# Notebook: editing a nanobody against a nucleotidyltransferase-domain protein

The target was a nucleotidyltransferase domain-containing protein from *Candidatus Chrysopegis kryptomonas*; the chain used may be one domain of it. The binder was a nanobody of 124 residues. Every structure and every outcome below was computed with a structure prediction model, and nothing was measured in the lab.

Target sequence: MVRKWKWELYLNSIEKLAIEKLKNELLKIDGVVKVILFGSKVRGDFPRKSSIKSGESDIDILIIIEDLSSKDAVIKCVSEIELEYDIVLSPVIYTLKEYETNLKLKSPFFERIENEGISLL

Starting nanobody: QVQLVESGGGLVQPGGSLRLSCAASGFTDSIRVTAWFRQAPGKEREGVSWLYEGILGTTYVDSVKDRFTISRHNANNTVYLQMNMLKPEDTAIYYCAARRRLSLNRDPAKFEYWGQGTQVTVSS

Structure prediction before any mutation:
């Protein structure tokens, strides 16, 4: 199962503020049922280099919605945070049915989420 | 339509335990989230615990984490709140609430069905 943990070690201060704001705004959208931070910002396995500006590295976020009726609101919310904080977010949006199906089938992506993902909610 | 009836409130000493029950009747198959809210004297109603249908499990506000457990008994359509290590600050009217849409949104206004409330008093 996805761990509920503080794994923002590879996020800079602006990125941390942005993720906290995103978390709070996503909670206001009816039908959002899971939000998981994953990928290199959690693992820390992409090269950390001094020449890359803050906000040029993607922050990977899995967002599960009950059904597609919430998708546009989620996309708009993510875009607004990107603009406000001048960062790049890579949202991956699945319906709950898709998520449950993939967990049952133990698909590689969802197995990785189970192992390394950080639940923001 | 769904009707919710709470029971199990009462007076208990600090450190004691109570188990609240929320019995649901009517079209209960439509319920996707069941939650406990509480309202202390002079305060706004606040969420305590949420039980999400399916694989999403349960969640708690930090102040009750590891002391309270929400659970469901499917055979009788009843959701329980086991409250252990009770503190005076847990004193409140406890309400059972339910809604038909699965969502992490915790706003009480999003919950369609409410019980009448049951009083829990923890006297020091």
């Amino acid at each position: 199962m996805v761990r509920k943990w503080k794994w923002e070690l590879y996020l800079n201060s602006i990125e941390k503020l942005a993720i906290e704001k995103l978390k709070n705004e996503l909670l206001k959208i009816d039908g959002v049922v899971k939000v998981i931070l994953f990928g290199s910002k959690v693992r820390g396995d992409f090269p950390r280099k001094s020449s890359i500006k803050s906000g040029e590295s993607d922050i990977d976020i899995l967002i599960i919605i009950e059904d597609l009726s919430s998708k546009d609101a989620v996309i708009k919310c993510v875009s607004e945070i990107e603009l406000e904080y001048d960062i790049v977010l890579s949202p991956v949006i699945y319906t709950l049915k898709e998520y449950e199906t993939n967990l049952k089938l133990k698909s590689p992506f969802f197995e990785r989420i189970e192992n390394e993902g950080i639940s923001l909610l | 339509q769904v009707q919710l009836v709470e029971s199990g409130g009462g007076l208990v000493q600090p450190g004691g335990s109570l188990r609240l029950s929320c019995a649901a009747s009517g079209f209960t198959d439509s319920i996707r989230v069941t939650a406990w809210f509480r309202q202390a004297p002079g305060k706004e109603r606040e969420g305590v615990s949420w039980l999400y249908e399916g694989i999403l499990g349960t969640t708690y506000v930090d102040s009750v984490k590891d002391r309270f457990t929400i659970s469901r008994h499917n055979a009788n359509n009843t959701v329980y709140l086991q409250m252990n290590m009770l503190k005076p600050e847990d004193t409140a009217i406890y309400y059972c609430a339910a809604r038909r849409r699965l969502s992490l949104n915790r706003d009480p206004a999003k919950f369609e069905y409410w019980g009448q409330g049951t009083q829990v008093t923890v006297s020091s």

Residues are numbered sequentially along each chain, not by an antibody scheme.

The target site combined an acidic patch with a greasy one. D30 and G31 lay in a loop that led into a strand holding V33, while E66 and D67 sat in a second loop just before S69 and S70 on a helix. Another helix offered L96, Y99 and E100, and L121 closed one edge. The starting nanobody met this surface mostly through CDR3, with help from R32 in CDR1 and from I55 and L56 in CDR2. It served as the first reference.

## 1. T59D, L102I, L104I

The mutant with T59D, L102I and L104I was predicted to bind the target far less avidly than the reference, which was kept. In the reference, the binder's L102 packed on the target's V33 and E66 and made a backbone H-bond to E66. L104 paired backbone to backbone with V32 and packed on V33 and L121. T59 had no steady contact. The model could not place the mutant reliably, so its new contacts were unknown. Isoleucine is as greasy as leucine, so a changed side-chain shape at 102 or 104 may have mattered, though T59D was not ruled out.

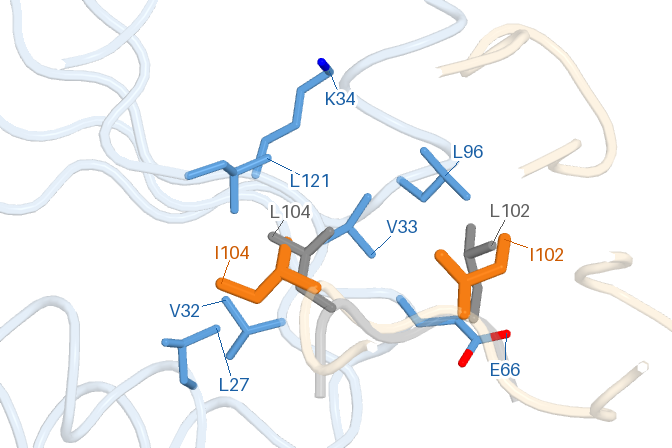
L104I and L102I near the target's V32, V33, E66, L96 and L121, with the old side chains gray, the new ones orange and the target's residues blue. Throughout, dashed lines are the polar contacts of just the one model drawn; the text counts only contacts that most of the models share.

## 2. R32L, L56T, S103T

With R32L, L56T and S103T made together, the binder was expected to bind the target far worse, and the reference stayed. R32 had formed a salt bridge with the target's E66, and L56 had packed on V33. S103 had packed on D30, H-bonded to it, and used its side chain to H-bond to the backbone of G31. No trustworthy arrangement emerged for the mutant. R32L removed a positive charge facing an acid, a likely cost, but the three edits could not be separated.

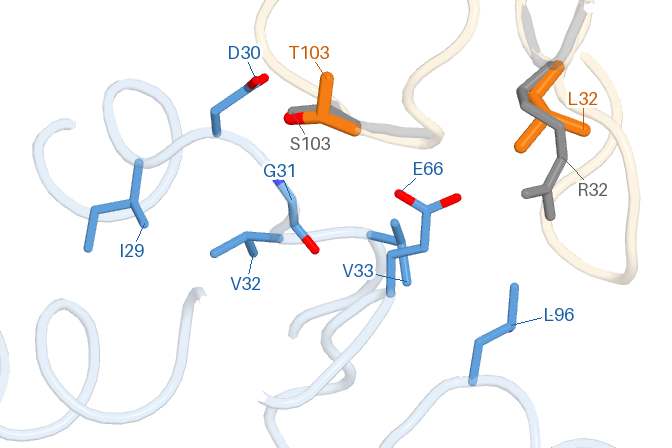
S103T and R32L, with the variant laid onto the earlier design's pose, near the target's D30, G31, V33 and E66.

## 3. R101K, S103R, L104Y

With R101K, S103R and L104Y in place, the binder appeared in the model to underperform the reference by a wide margin, so none was carried forward. R101 had been the busiest contact: it packed on the target's D30, formed salt bridges with E66 and D67, and H-bonded to S69 and S70. S103 had served D30 and G31, and L104 had held V32, V33 and L121. The mutant's own contacts could not be read. Both S103R and L104Y put larger side chains into an already occupied interface, which may have disturbed it.

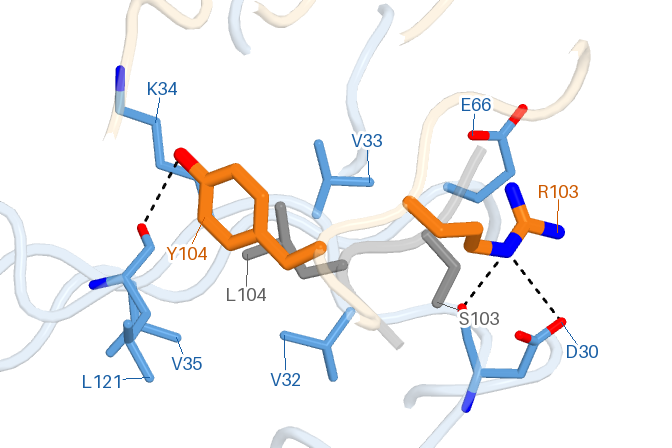
L104Y and S103R near the target's D30, V32, V33, E66 and L121.

## 4. S103F, N105L

I'd have called S103F with N105L a clear loser for binding the target, by prediction, and the reference was unchanged. S103 had H-bonded to the target's D30 and to the backbone of G31, while the side chain of N105 had H-bonded to the backbone of L27 and K28. The model settled on no dependable pose. Both edits replaced a polar side chain with a greasy one that cannot form such H-bonds, a plausible reason for the loss.

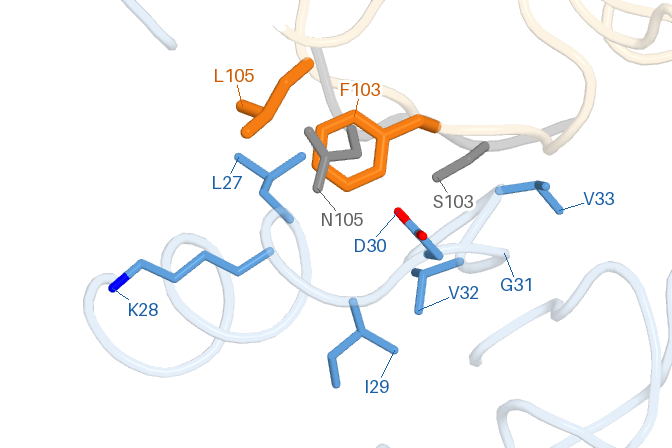
S103F and N105L near the target's L27, K28, D30 and G31.

## 5. S103R

With S103R alone, the binder's engagement with the target was predicted to be severely impaired, and the reference held. This mutant isolated the position. Serine had packed on the target's D30, H-bonded to it, and reached the backbone of G31. Where the arginine went was unclear. Its positive charge should have suited D30, so the likelier problem was size: a long side chain in a place where a small one had fitted.

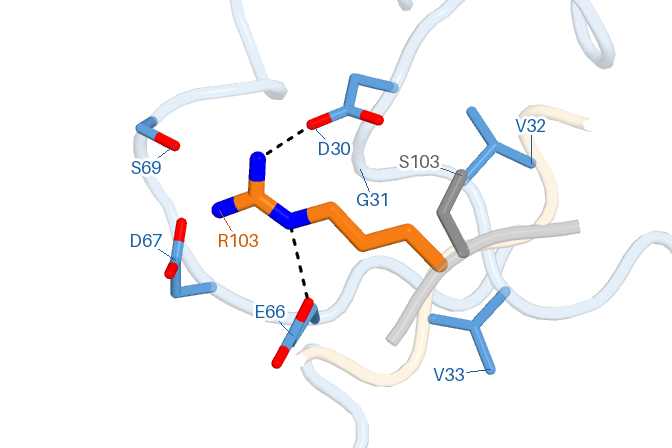
S103R near the target's D30, G31, E66 and D67.

## 6. R101H, L102R, N105E

The mutant with R101H, L102R and N105E was likely, by the model, to bind the target far less avidly than the reference, which remained in use. R101 had bridged the target's E66 and D67 and H-bonded to S69 and S70. L102 had packed on V33 and E66, and N105 had H-bonded to the backbone of L27 and K28. The new contacts were not resolved. Histidine is shorter than arginine and often uncharged, so R101H probably weakened the hold on the acids, but the result belonged to all three edits.

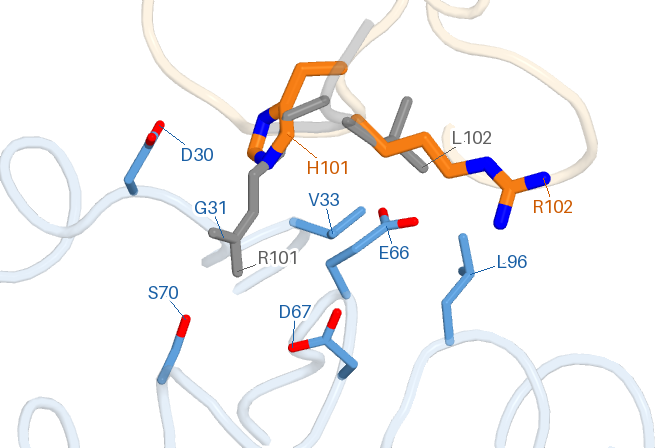
R101H and L102R near the target's D30, V33, E66, D67 and L96.

## 7. R101K, L104N

With R101K and L104N made, the binder was expected to bind the target far worse, and neither edit was kept. R101 had held the acidic patch at D30, E66 and D67 and H-bonded to S69 and S70. L104 had packed on the target's V33 and L121 beside its backbone pairing with V32. The model offered no settled pose to compare. Lysine kept the positive charge, whereas L104N put a polar side chain against greasy neighbors, perhaps the heavier cost.

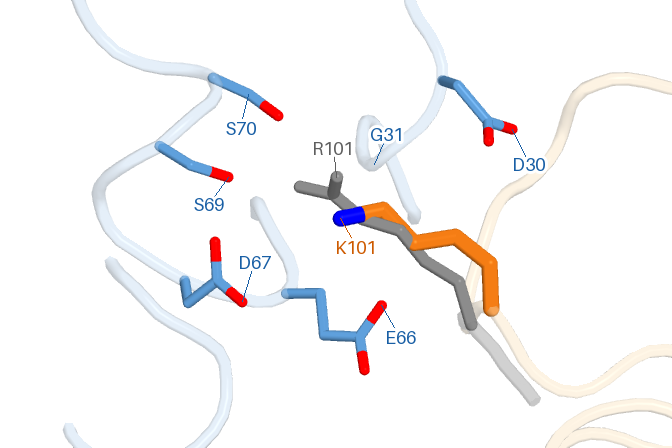
R101K near the target's D30, E66, D67, S69 and S70.

## 8. I55L, S103E

With I55L and S103E in place, the binder appeared in prediction to underperform the reference badly, so the reference carried on. I55 had packed on the target's Y99 and E100, and S103 had packed on and H-bonded to D30 while reaching the backbone of G31. The mutant's placement was too uncertain to yield contacts. S103E set an acid beside the acidic D30, where repulsion was likely; I55L was a milder change, but its share was unknown.

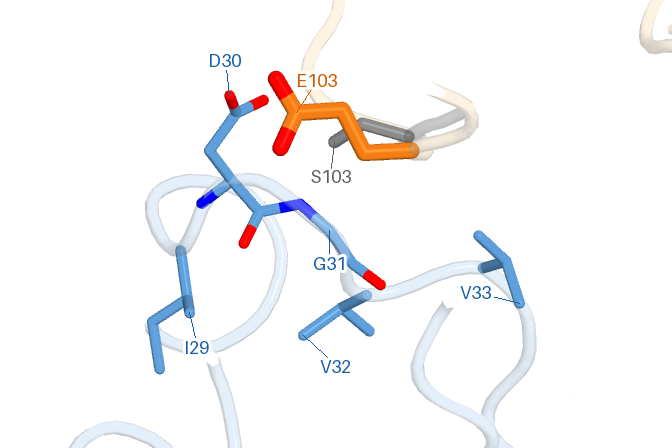
S103E, with the variant laid onto the earlier design's pose, near the target's D30 and G31.

## 9. R32D, I55M

I'd have called R32D with I55M a heavy loser for binding the target, going by the model, and the reference stood. R32 had formed a salt bridge with the target's E66, and I55 had packed on Y99 and E100. Neither new side chain could be located with confidence. R32D reversed the charge opposite E66, so attraction probably became repulsion. I55M stayed greasy, and its own effect was not isolated.

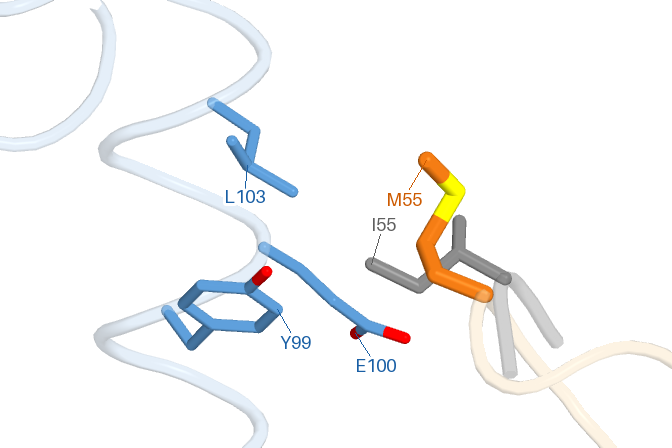
I55M, with the variant laid onto the earlier design's pose, near the target's Y99, E100 and L103.

## 10. R99Y

With R99Y as the only edit, the binder's engagement with the target was predicted to be impaired, plainly though less drastically than in the mutants above. The reference was retained. R99 had formed a salt bridge with the target's D30. The tyrosine's contacts could not be established, but it carries no positive charge to answer D30, and that loss probably accounted for the drop.

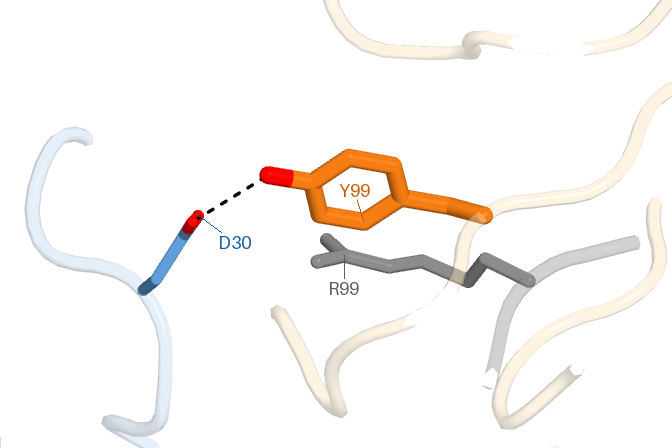
R99Y near the target's D30.

## 11. I55K, N105D

The mutant with I55K and N105D was likely, by prediction, to bind the target far less avidly than the reference, which was not replaced. I55 had packed on the target's Y99 and E100, and the side chain of N105 had H-bonded to the backbone of L27 and K28. No reliable pose showed what took their place. I55K exchanged a greasy side chain for a charged one, which probably cost packing on Y99 even with E100 nearby. N105D may have contributed too.

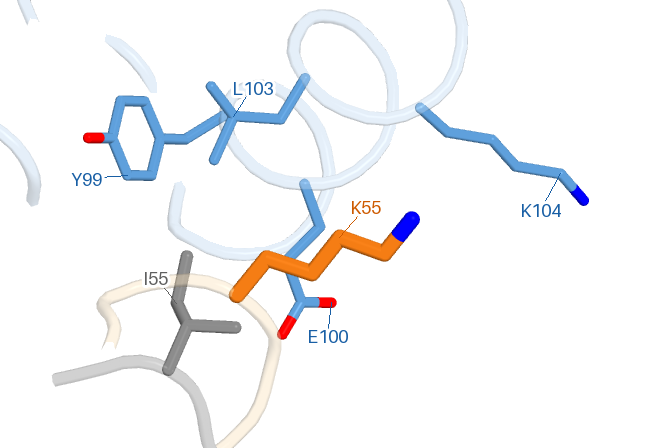
I55K near the target's Y99, E100, L103 and K104.

## 12. L56W, R99Q, L102V

With L56W, R99Q and L102V made, the binder was expected to bind the target far worse, and the reference survived. L56 had packed on the target's V33, R99 had formed a salt bridge with D30, and L102 had packed on V33 and E66 with a backbone H-bond to E66. The mutant's interface stayed undefined. R99Q kept polarity but lost the charge that had paired with D30, a likely part of the cost. The bulkier L56W and smaller L102V remained possible contributors.

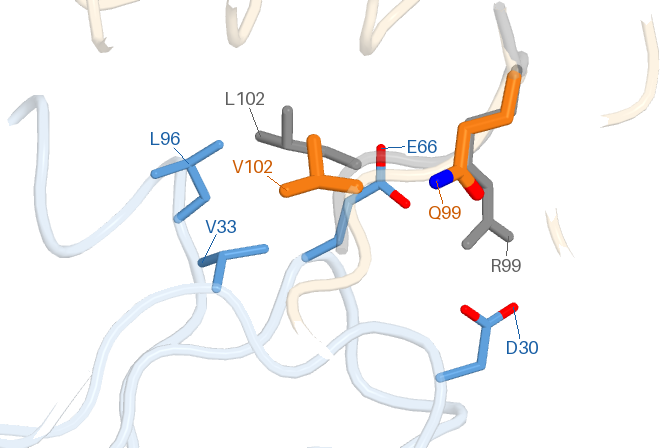
L102V and R99Q, with the variant laid onto the earlier design's pose, near the target's D30, V33, E66 and L96.

## 13. T34M, K110R, E112D

With T34M, K110R and E112D in place, the binder appeared in the model to underperform the reference by a large margin, and all three were dropped. None of the original residues had a steady contact with the target, and the mutant gave no firm pose. K110R and E112D even preserved charge. The contacts therefore did not explain the result.

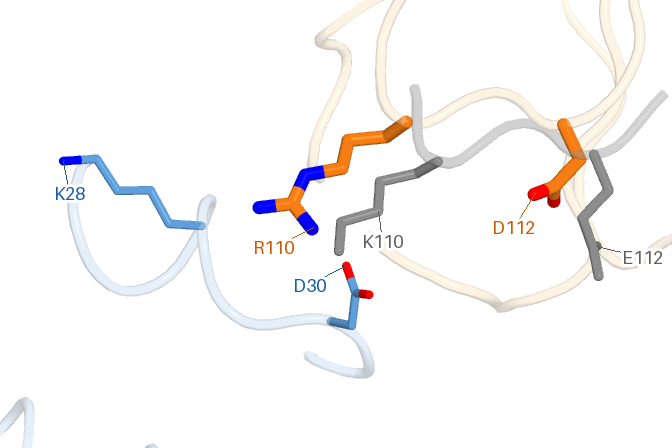
K110R and E112D near the target's K28 and D30.

## 14. R100K, R101K, L102R

I'd have called R100K, R101K and L102R together a winner for binding the target, by prediction, and this mutant became the new reference. R102 now packed on the target's E66 and L96 and formed a salt bridge with E66, where L102 had packed on V33 and E66. K101 packed on D30 and E66 and kept an H-bond to S69, but lost the salt bridges to E66 and D67. Residue 100 touched nothing steadily before or after. Elsewhere, S103 gained packing on G31 and K110 on D30. The new positive charge at 102 suited E66 and probably helped, though the edits were not tested apart.

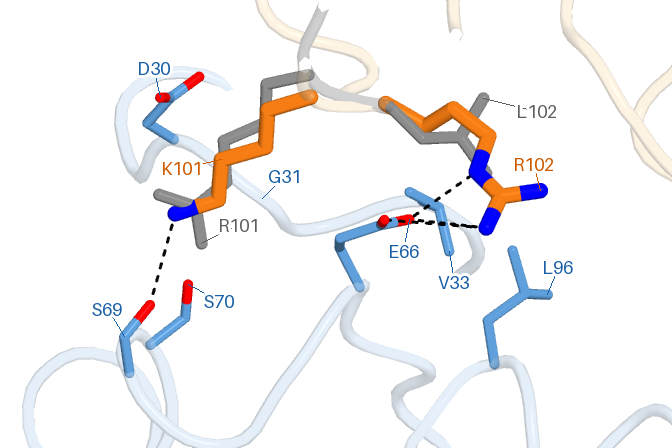
R101K and L102R near the target's D30, V33, E66, S69 and L96.

## 15. T34M, K101R

With T34M and K101R, the binder's engagement with the target was predicted to be enhanced, and both edits entered the reference. K101 had packed on the target's D30 and E66 and H-bonded to S69. R101 kept that packing and formed salt bridges with D30 and D67, with H-bonds to both S69 and S70. M34, like T34, made no steady contact. The fuller set of polar contacts from arginine was the likelier source of the gain, but T34M could not be excluded.

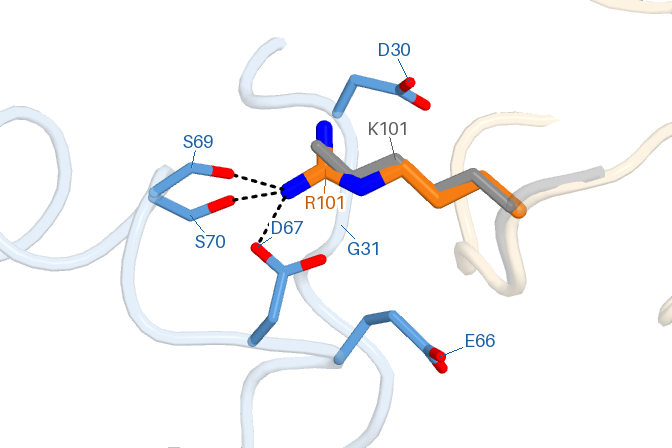
K101R near the target's D30, E66, D67, S69 and S70.

## 16. T58A, R102L

The mutant with T58A and R102L was likely, in the model's view, to bind the target far less avidly than the reference, which was left as it was. R102 had packed on the target's E66 and L96 and formed a salt bridge with E66; T58 had no steady contact. The mutant could not be positioned with confidence. Leucine cannot pair with the charge on E66, which probably explained much of the loss, although T58A came with it.

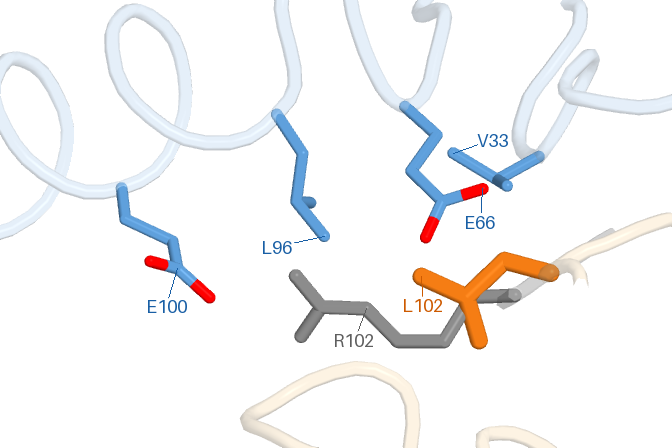
R102L near the target's V33, E66, L96 and E100.

## 17. V33T

With V33T made alone, the binder was expected to bind the target better, and the edit was carried forward. This V33 was the binder's own CDR1 residue, not the target's V33. It had no steady contact with the target, and neither did the threonine that replaced it. The contacts gave no reason for the gain; an indirect effect within the nanobody was possible but not shown.

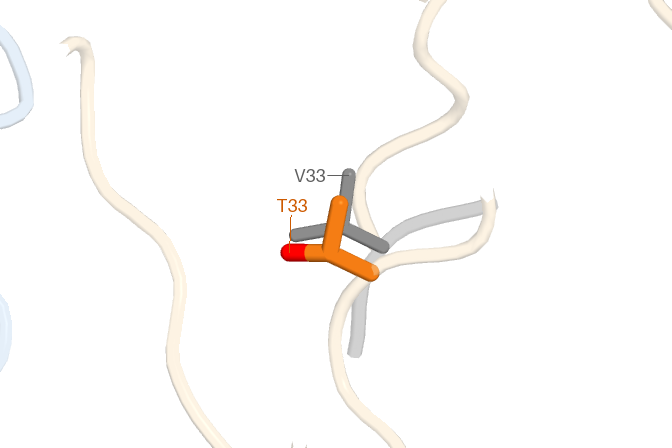
V33T in the binder, with no target residue close enough to be drawn.

## 18. L56I, L104Y

With L56I and L104Y in place, the binder appeared in prediction to underperform the reference by far, so neither was adopted. Here the new contacts were visible. I56 still packed on the target's V33 and L96, as L56 had. Y104 kept the backbone pairing with V32 and packing on V33 and L121, and its side chain gained an H-bond to the backbone of V33, but packing on V32 was lost. That small loss hardly explained so large a drop.

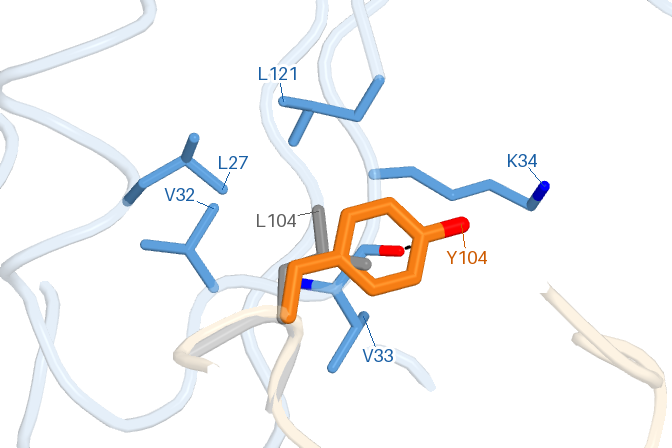
L104Y near the target's V32, V33, K34 and L121.

## The final design

The overall best was mutant 17, which carried V33T, T34M, R100K and L102R relative to the start and had arginine at 101 again. It was predicted to be far better than the starting nanobody.

Final nanobody: QVQLVESGGGLVQPGGSLRLSCAASGFTDSIRTMAWFRQAPGKEREGVSWLYEGILGTTYVDSVKDRFTISRHNANNTVYLQMNMLKPEDTAIYYCAARKRRSLNRDPAKFEYWGQGTQVTVSS

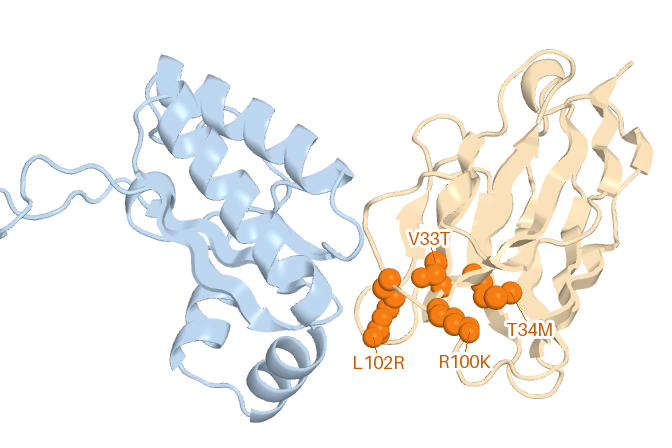
The whole final complex, with the target pale blue, the binder pale orange and the side chains that differ from the start shown as orange spheres.

## What this target wants from a binder

The predictions favored a CDR3 with positive charge facing the target's acidic patch. R99 paired with D30, and both uncharged replacements scored worse, R99Y on its own. At 101, arginine looked best, reaching D30, D67, S69 and S70; lysine was tolerated beside R102, and histidine appeared only in a failed group. At 102, arginine suited E66 and L96, but it did not rescue the mutant that also carried R101H and N105E.

Position 103 favored a small serine against D30 and G31. Arginine failed there alone, and threonine, phenylalanine and glutamate failed in company. N105 was best left as a neutral amide near the backbone of L27 and K28, since leucine, glutamate and aspartate all sat in losing groups. L104 was best kept as leucine against V32, V33 and L121; isoleucine, asparagine and tyrosine never appeared in a winner.

In CDR2, the predictions favored keeping greasy I55 on Y99 and E100, and L56 on V33 and L96, though no edit there was tested alone. R32 looked useful at first, but its bridge to E66 was absent from the final contacts, so its importance stayed uncertain. K65 lay near the target's K4, a like-charge pairing that further designs might relieve.

The choices to avoid were acids facing D30 or E66, bulk at 103, and polar side chains in the greasy patch. Residues away from the interface also deserved care: V33T helped without touching the target, and T34M sat in both a losing and a winning group.